Researcher: A tryptophan on a helix stands out at this site, which also has other aromatic residues and several positively charged ones. The target is a transglycosylase SLT domain-containing protein, and the binder is a nanobody, numbered sequentially along its chain rather than by an antibody scheme.

The target sequence is: MSLDLAQLRDLVVVPTLSNLGMYSLAAEQLVMGTIAQESRGTYLKQLGKGPALGLIQMEPATHADIWRNFVRYTKRLTVDLRALLSAEADDVFEVCGVPDDTELITNLKYAVAMCRVHYWRKPQTLPEANNIKALGEYWKDHYNTFKGAGTVDEFINHFPYELYGIDKEQYV

The starting nanobody is: QLQLVESGGGLVQAGGSMRLSCAASRNLDDYWSGWHRQAPGKQRELVAKIAGKNTYYADSVKGRFTISRDNTKNTVYLQMNSLKVEDTAVYYCAALDMFTGREYWGQGTQVTVSS

The two are predicted to dock like this:
């Protein structure tokens, strides 16, 4: 049984992106497509032995890199992201400069925020909304990368078309 | 109000090195900051930009130029190595507020690479 993706979008993704000042339909669709591709909205930890965490399947090394090399130098974003943390995760941030990475598993708003920030720090402009192939290429280039196992075709196949009234047959 | 002042330009022989500095009037957190250049008769082009330790370089300068930032001095640096005559331009420091999109520009510094 999986999370209802419409509820995930409406209750978590849209409000989180809006509160960060990072919302657009393209950004929403990219995050929703990433979640659908990375975890299908169903599992909170990489299956098998791999290190990836949460619905967004972010590795601890990537999580730490975002904080140490980007968020640390962006005061507004530091404040906004810390406001999402549990007290326990924020305590780890105070000691280590990076929040406890298990927060990515248990805190859906934080996981969505970190997914968006990972894309936000890329200099390349987001593709147009509703262009699922371009969104999949952007995910492949900037989130999964050429070293990752996932493919653009998989992203296109897993995208939640029903939420947007888009005909999946155009892309498969 | 953010003010940017470039320094370090001048004349250098091809193959040489030069470091540009851009002193900001305040902290550059929440900004993309970096360098653009404009050669005679050409459009201004992005050379490099930085936010935190996250960097981007134009293809024409990759491997030769390095951008860095010293937050304690509110200063952005561009180390330019293996300079070519084609690198001759006025170099402008720029900062872009990540959230408002407002741009701030320095006055520019001339870099001339002689053959």
């Amino acid at each position: 049984m999986s999370l209802d993706l419409a509820q995930l979008r409406d209750l978590v993704v849209v409000p989180t992106l809006s509160n960060l000042g990072m919302y657009s339909l393209a950004a929403e669709q990219l995050v929703m497509g990433t979640i659908a591709q990375e975890s299908r909205g169903t599992y909170l930890k990489q299956l098998g032995k791999g290190p990836a965490l949460g619905l967004i399947q972010m590795e601890p090394a990537t999580h730490a890199d975002i904080w140490r090399n980007f968020v640390r130098y962006t005061k507004r974003l530091t404040v906004d992201l810390r406001a999402l943390l549990s007290a326990e995760a924020d305590d780890v941030f105070e000691v280590c400069g990076v929040p406890d990475d298990t927060e990515l598993i248990t805190n859906l708003k934080y996981a969505v925020a970190m997914c968006r920030v990972h894309y936000w720090r890329k200099p390349q402009t987001l593709p147009e909304a509703n262009n699922i192939k371009a969104l999949g290429e952007y995910w492949k280039d900037h989130y999964n990368t050429f070293k990752g196992a996932g493919t653009v075709d998989e992203f296109i196949n897993h995208f939640p078309y029903e939420l947007y009234g888009i005909d999946k047959e155009q892309y498969v | 109000q953010l003010q940017l002042v470039e320094s370090g330009g001048g004349l250098v022989q091809a193959g040489g090195s030069m470091r540009l500095s851009c002193a900001a009037s305040r902290n550059l957190d929440d900004y993309w900051s970096g360098w653009h250049r404009q050669a005679p008769g050409k459009q201004r082009e992005l050379v490099a930009k930085i936010a935190g330790k996250n960097t981007y370089y134009a293809d024409s300068v990759k491997g030769r130029f390095t951008i860095s930032r010293d937050n304690t001095k509110n200063t952005v640096y561009l180390q330019m190595n293996s300079l070519k005559v084609e690198d001759t331009a006025v170099y402008y420091c720029a900062a872009l507020d990540m959230f408002t999109g407002r741009e701030y520009w320095g006055q520019g510094t001339q870099v001339t690479v002689s053959s």

Modeller: Every structure here is computed, and every effect on binding is a judgement from how a prediction model rates the interface, with nothing measured. The starting nanobody has no reliable placement on the target. Each step edits the best design so far, the parent sequence, and is compared with it.

Researcher: What does F99->N in CDR3 do?

Modeller: It is predicted to bind worse. An aromatic ring gives way to a small polar amide, but neither version docks convincingly, so no contact explains the difference. The parent sequence keeps F99.

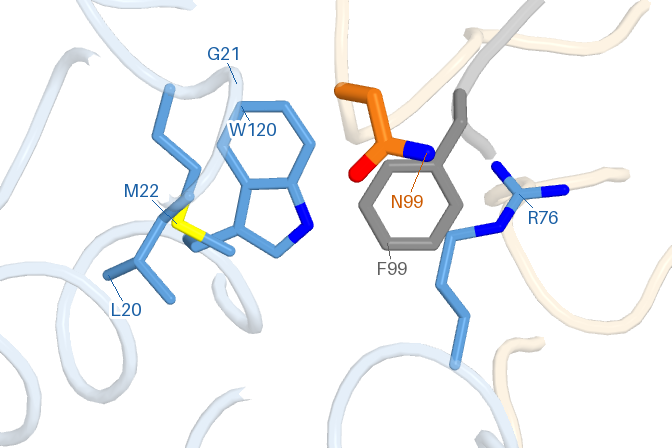
F99->N near target M22, R76 and W120, with the old side chain gray, the new one orange and target residues blue. Each close-up shows one of several predicted models, with close polar atoms joined by dashes; a bond that most other predictions lack is treated as absent in the text.

Researcher: And K53->F in CDR2?

Modeller: That is superior by the score and is carried forward. The nanobody now has a defined position, with F53 lying against target N69 and Y73 and making a backbone-to-backbone hydrogen bond with N69. An uncharged, hydrophobic side chain probably suits the tyrosine's ring better than lysine does.

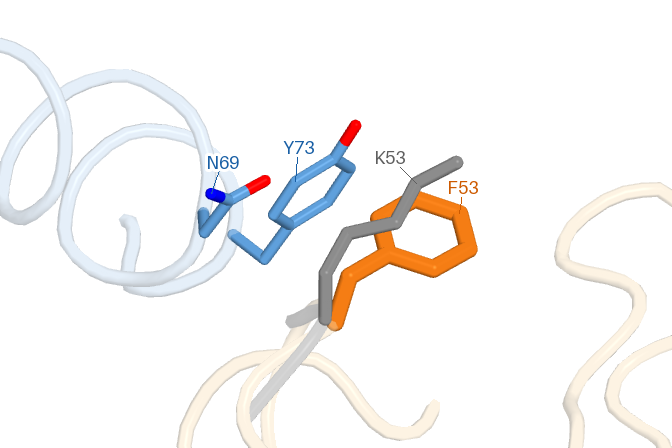
K53->F beside target N69 and Y73.

Researcher: What about N54->F in CDR2 together with F99->W?

Modeller: The pair is expected to give a far weaker binder and is dropped. In the parent sequence, N54 touches target R121 and hydrogen-bonds to its backbone, while F99 rests on target T74 and R76. The variant cannot be placed reliably, and the effects of the two edits cannot be separated.

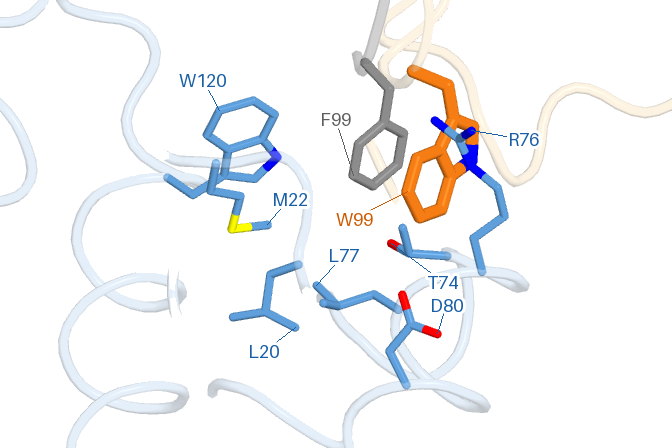
F99->W overlaid on the parent sequence's pose, near target M22, T74, R76 and W120.

Researcher: Suppose N54->F comes with G101->E in CDR3.

Modeller: This is far inferior by the score, so neither edit stays. The amide that bonds to target R121 is removed, and the docking becomes uncertain. Binder G101 has no consistent contact to lose, so the contacts say little about the glutamate's part.

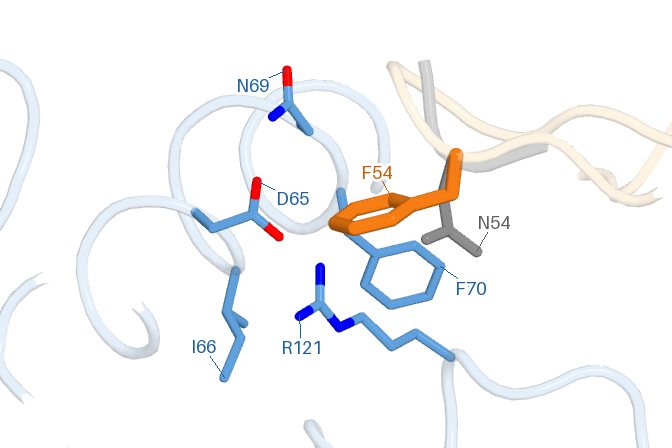
N54->F overlaid on the parent sequence's pose, near target D65, N69, F70 and R121.

Researcher: How about K49->N with N54->F, both in CDR2?

Modeller: Predicted binding is much worse, and the parent sequence stands. Binder K49 lies against target P123 and binder N54 against target R121, but the variant has no dependable position. N54->F is common to these three steps, which suggests it is costly in this background, though it never appears alone.

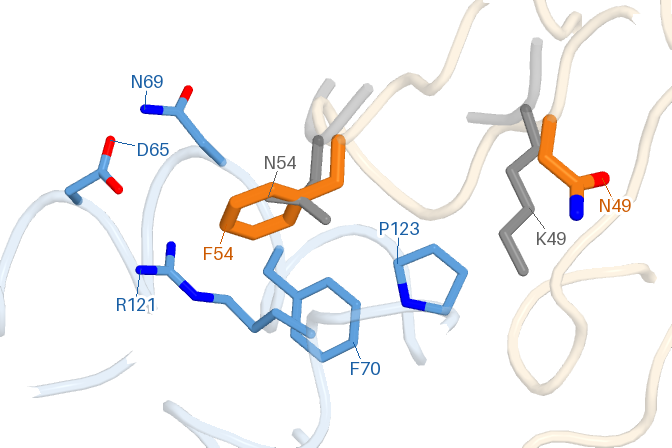
K49->N and N54->F with target N69, F70, R121 and P123.

Researcher: And K49->N with F99->W?

Modeller: This combination is predicted to bind far better, and both edits join the parent sequence. N49 keeps the contact with target P123. W99 still meets target R76, but trades T74 for M22 and W120. Binder W32 shifts from target R121 to W120, hydrogen-bonding to its backbone, and binder Y56 gains a hydrogen bond to target Q124. Binder D29 loses touch with target K75.

The larger indole plausibly reaches more hydrophobic surface, and removing a lysine may help beside a positively charged site. Neither edit can take sole credit.

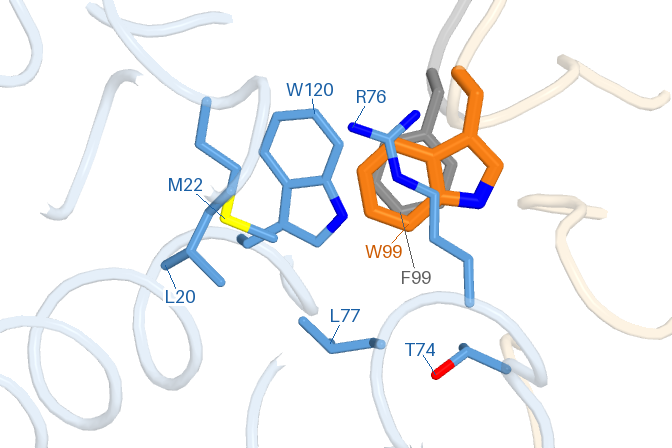
F99->W among target M22, T74, R76 and W120.

Researcher: What happens with M98->F in CDR3?

Modeller: A weaker binder is expected, so M98 stays. The methionine touches target F70, T74 and W120. Phenylalanine keeps both aromatic neighbours but loses T74, and binder W32 loses its hydrogen bond to target W120. A flexible chain may fit this space better than a rigid ring.

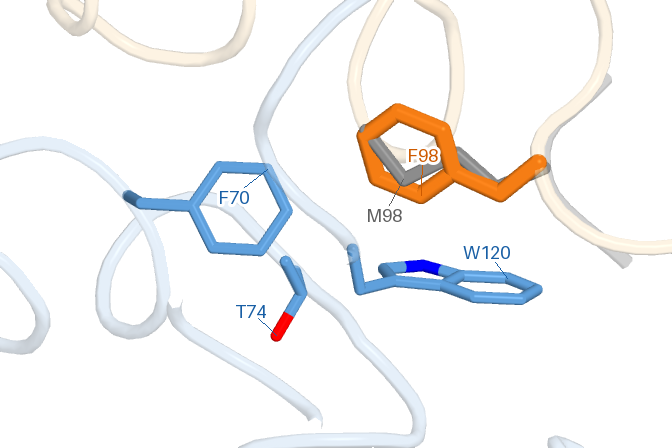
M98->F among target F70, T74 and W120.

Researcher: What of Y56->L in CDR2 with M98->W?

Modeller: By the score it is far inferior, and it is set aside. Leucine cannot make the side-chain hydrogen bonds available to binder Y56, which sits against target P123 and Q124. Tryptophan may also crowd the space by target F70, T74 and W120, but without a trustworthy structure for the variant that is only an inference.

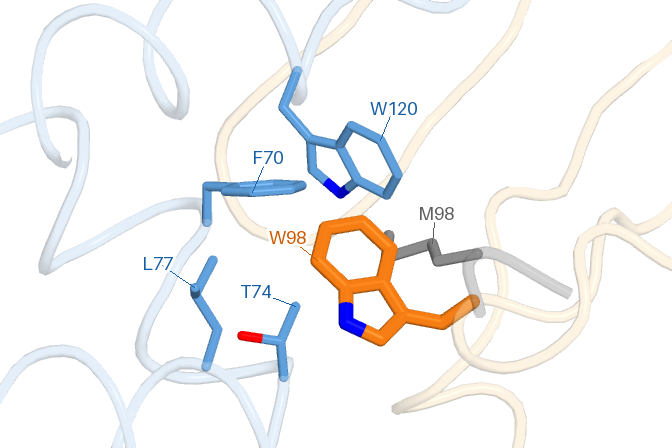
M98->W overlaid on the parent sequence's pose, near target F70, T74, L77 and W120.

Researcher: Take N49->I with M98->Q.

Modeller: That variant is predicted to bind far worse and is not kept. It has no settled position, whereas the parent sequence holds N49 on target P123 and M98 among target F70, T74 and W120. Glutamine is close to methionine in length, but its polar end may suit those rings poorly. The branched isoleucine could contribute too.

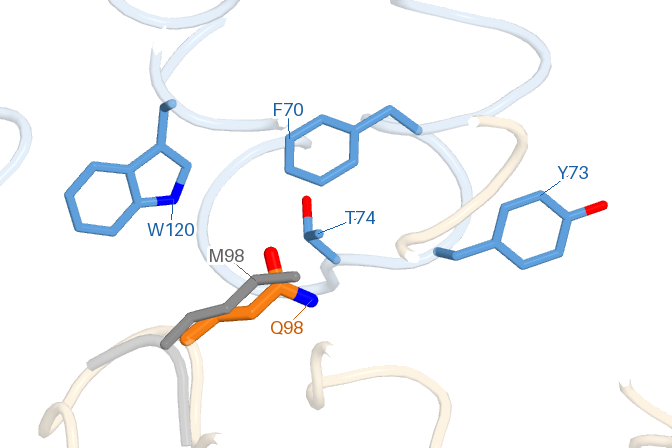
M98->Q overlaid on the parent sequence's pose, near target F70, Y73, T74 and W120.

Researcher: And A51->M in CDR2 with M98->A?

Modeller: A much weaker binder is predicted, leaving the parent sequence unchanged. Both original residues touch target F70, and after the exchange the docking is unresolved. Alanine may leave a gap at 98, while methionine may be too large for 51.

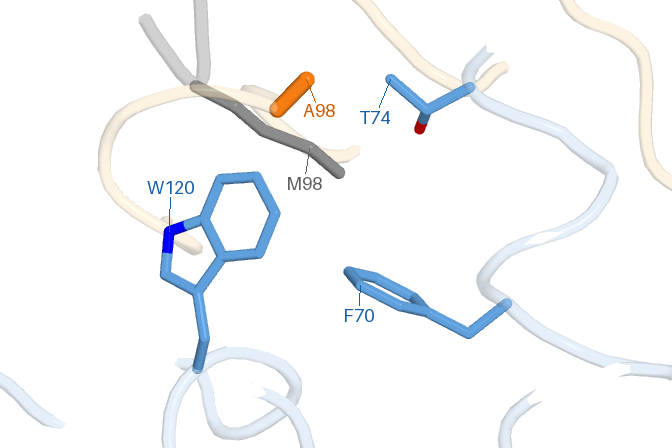
M98->A beside target F70, T74 and W120.

Researcher: What comes of N54->F with Y56->G?

Modeller: It is predicted to bind better, and both edits are carried forward. Position 54 keeps its backbone hydrogen bond with target N69. It gives up its hydrogen bonds to target R121, and the new ring lies against both R121 and K122, whose long side chains offer nonpolar surface despite their charge. G56 loses the tyrosine's contacts with target P123 and Q124.

The earlier steps containing N54->F have different neighbouring residues, so context seems to matter. Glycine may give the loop room to adjust, or having both N49 and W99 may steady the binder. The contacts do not decide it.

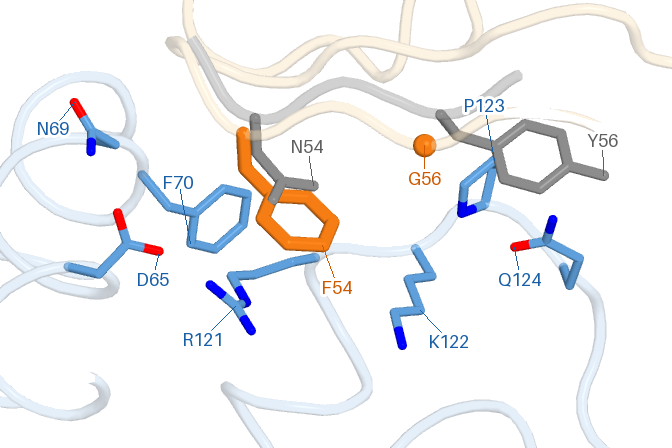
N54->F and Y56->G with target N69, R121, K122, P123 and Q124.

Researcher: How does F53->L fare?

Modeller: It is about level by the score, and F53 remains. Leucine makes the same backbone hydrogen bond with target N69 and also lies against N69 and Y73. This suggests that hydrophobic bulk is enough here, with or without a ring.

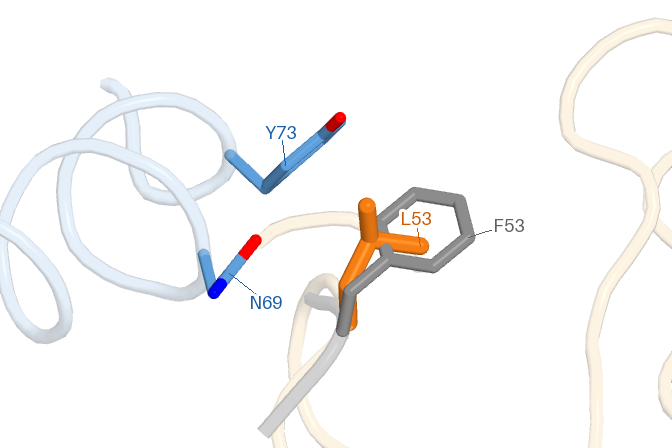
F53->L beside target N69 and Y73.

Researcher: What about F53->W with F54->R?

Modeller: Binding is expected to be far weaker, so both are discarded. W53 keeps the old contacts and adds a hydrogen bond to target Y73. R54 keeps its contacts too, but brings a positive charge close to target R121 and K122. Elsewhere, binder W32 gains a hydrogen bond to the backbone of target R121, and binder N49 leaves target P123. Charge repulsion is a likely cause, though the bulkier W53 may share in it. Extra hydrogen bonds do not guarantee a better prediction.

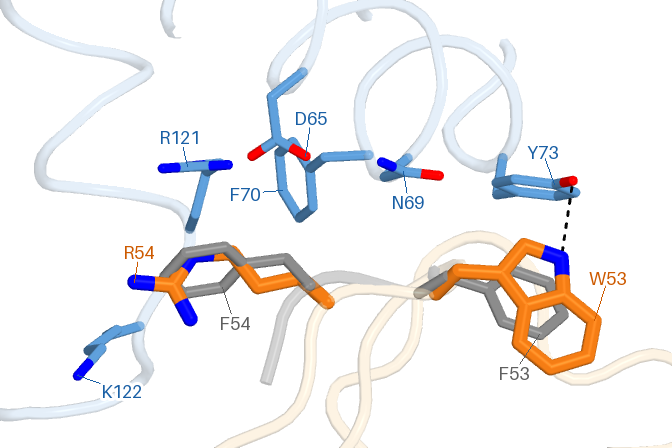
F53->W and F54->R with target N69, Y73, R121 and K122.

Researcher: And F54->L with M98->V?

Modeller: The pair is far inferior by the score and is not adopted. The parent sequence has F54 on target R121 and K122, and M98 on target F70 and T74. Both replacements are smaller and might fall short of those surfaces, but the variant's placement is too uncertain to tell.

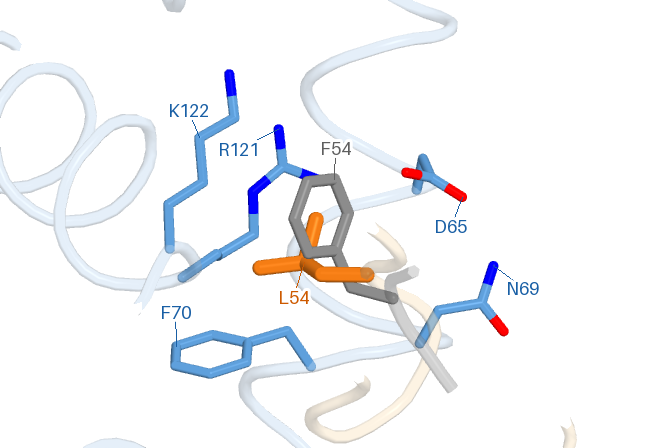
F54->L overlaid on the parent sequence's pose, near target N69, F70, R121 and K122.

Researcher: What do F53->H and M98->D give?

Modeller: They are predicted to make binding much worse, and the parent sequence holds. No clear complex emerges. Histidine is more polar than the phenylalanine against target N69 and Y73, and aspartate puts a charge where methionine meets target F70 and T74. Burying that charge would probably be costly, even at a site rich in positive residues.

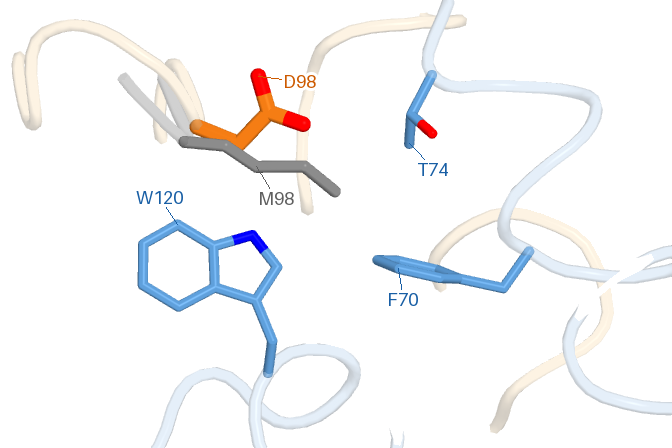
M98->D overlaid on the parent sequence's pose, near target F70, T74 and W120.

Researcher: In CDR1, what about D29->E with D30->Q?

Modeller: This is expected to be a far weaker binder, so both aspartates stay. Binder D29 rests on target Y73, while binder D30 touches target T74 and shares a backbone hydrogen bond with Y73. The variant has no reliable docking. Longer side chains may disturb this close fit, and losing a negative charge may reduce attraction to the site.

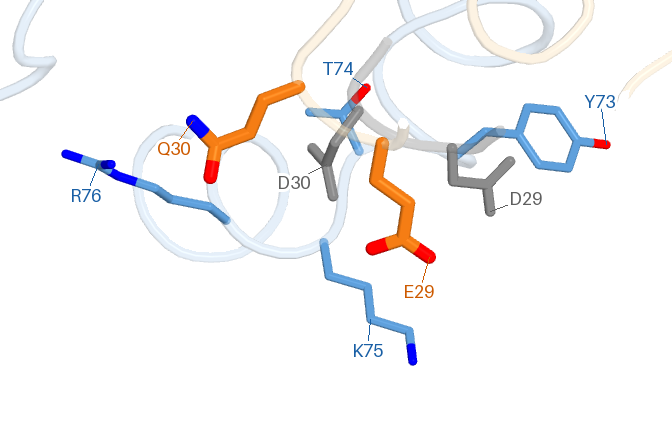
D29->E and D30->Q with target Y73, T74, K75 and R76.

Researcher: And D29->E with W99->F?

Modeller: It is inferior by the score, and neither edit is kept. E29 still touches target Y73. F99 keeps target R76 but exchanges M22 and W120 for T74. Binder M98 loses target T74, and binder W32 gains a hydrogen bond to the backbone of target R121. This fits the idea that the indole's reach matters, although D29->E may contribute.

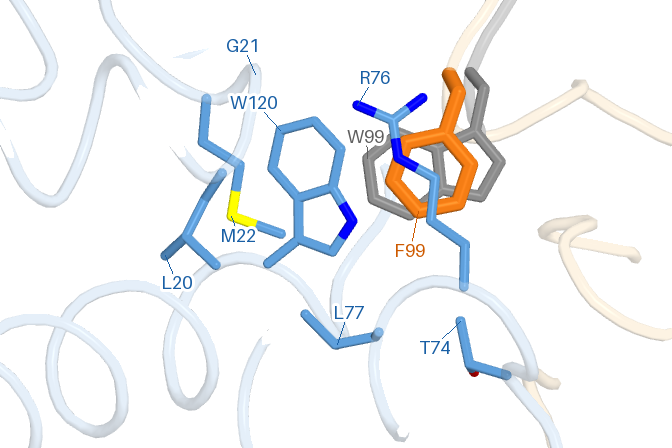
W99->F among target M22, T74, R76 and W120.

Researcher: Which design is best overall?

Modeller: The one carrying K49->N, K53->F, N54->F, Y56->G and F99->W. It is predicted to bind far better than the start, and its interface is modelled with confidence.

Its sequence is: QLQLVESGGGLVQAGGSMRLSCAASRNLDDYWSGWHRQAPGKQRELVANIAGFFTGYADSVKGRFTISRDNTKNTVYLQMNSLKVEDTAVYYCAALDMWTGREYWGQGTQVTVSS

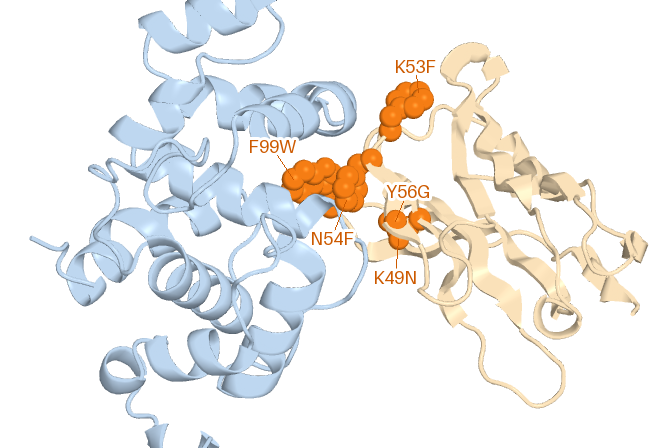
The whole final complex, with the target pale blue, the binder pale orange and side chains that differ from the start as orange spheres.

Researcher: So what does this target want from a binder?

Modeller: The predictions favor hydrophobic packing supported by backbone hydrogen bonds, with all three CDRs taking part. In CDR3, they favor tryptophan at 99, reaching target M22, R76 and W120, and a flexible methionine at 98 against target F70 and T74.

In CDR2, phenylalanine or leucine suits 53 beside target Y73. Phenylalanine suits 54 along target R121 and K122, at least when the binder also has N49, G56 and W99. The backbones of 53 and 54 both bond to target N69, while the small A51 meets target F70 and the neutral N49 meets target P123. In CDR1, the aspartates at 29 and 30 sit by target Y73 and T74, and W32, which no step edits, lies against target W120, K122 and P123.

The predictions argue against lysine at 53 and phenylalanine at 98. Less certainly, because the evidence comes from paired edits, they also argue against a positive charge at 54, a smaller ring at 99, lengthening both CDR1 aspartates, and putting a shorter, polar or much bulkier side chain at 98.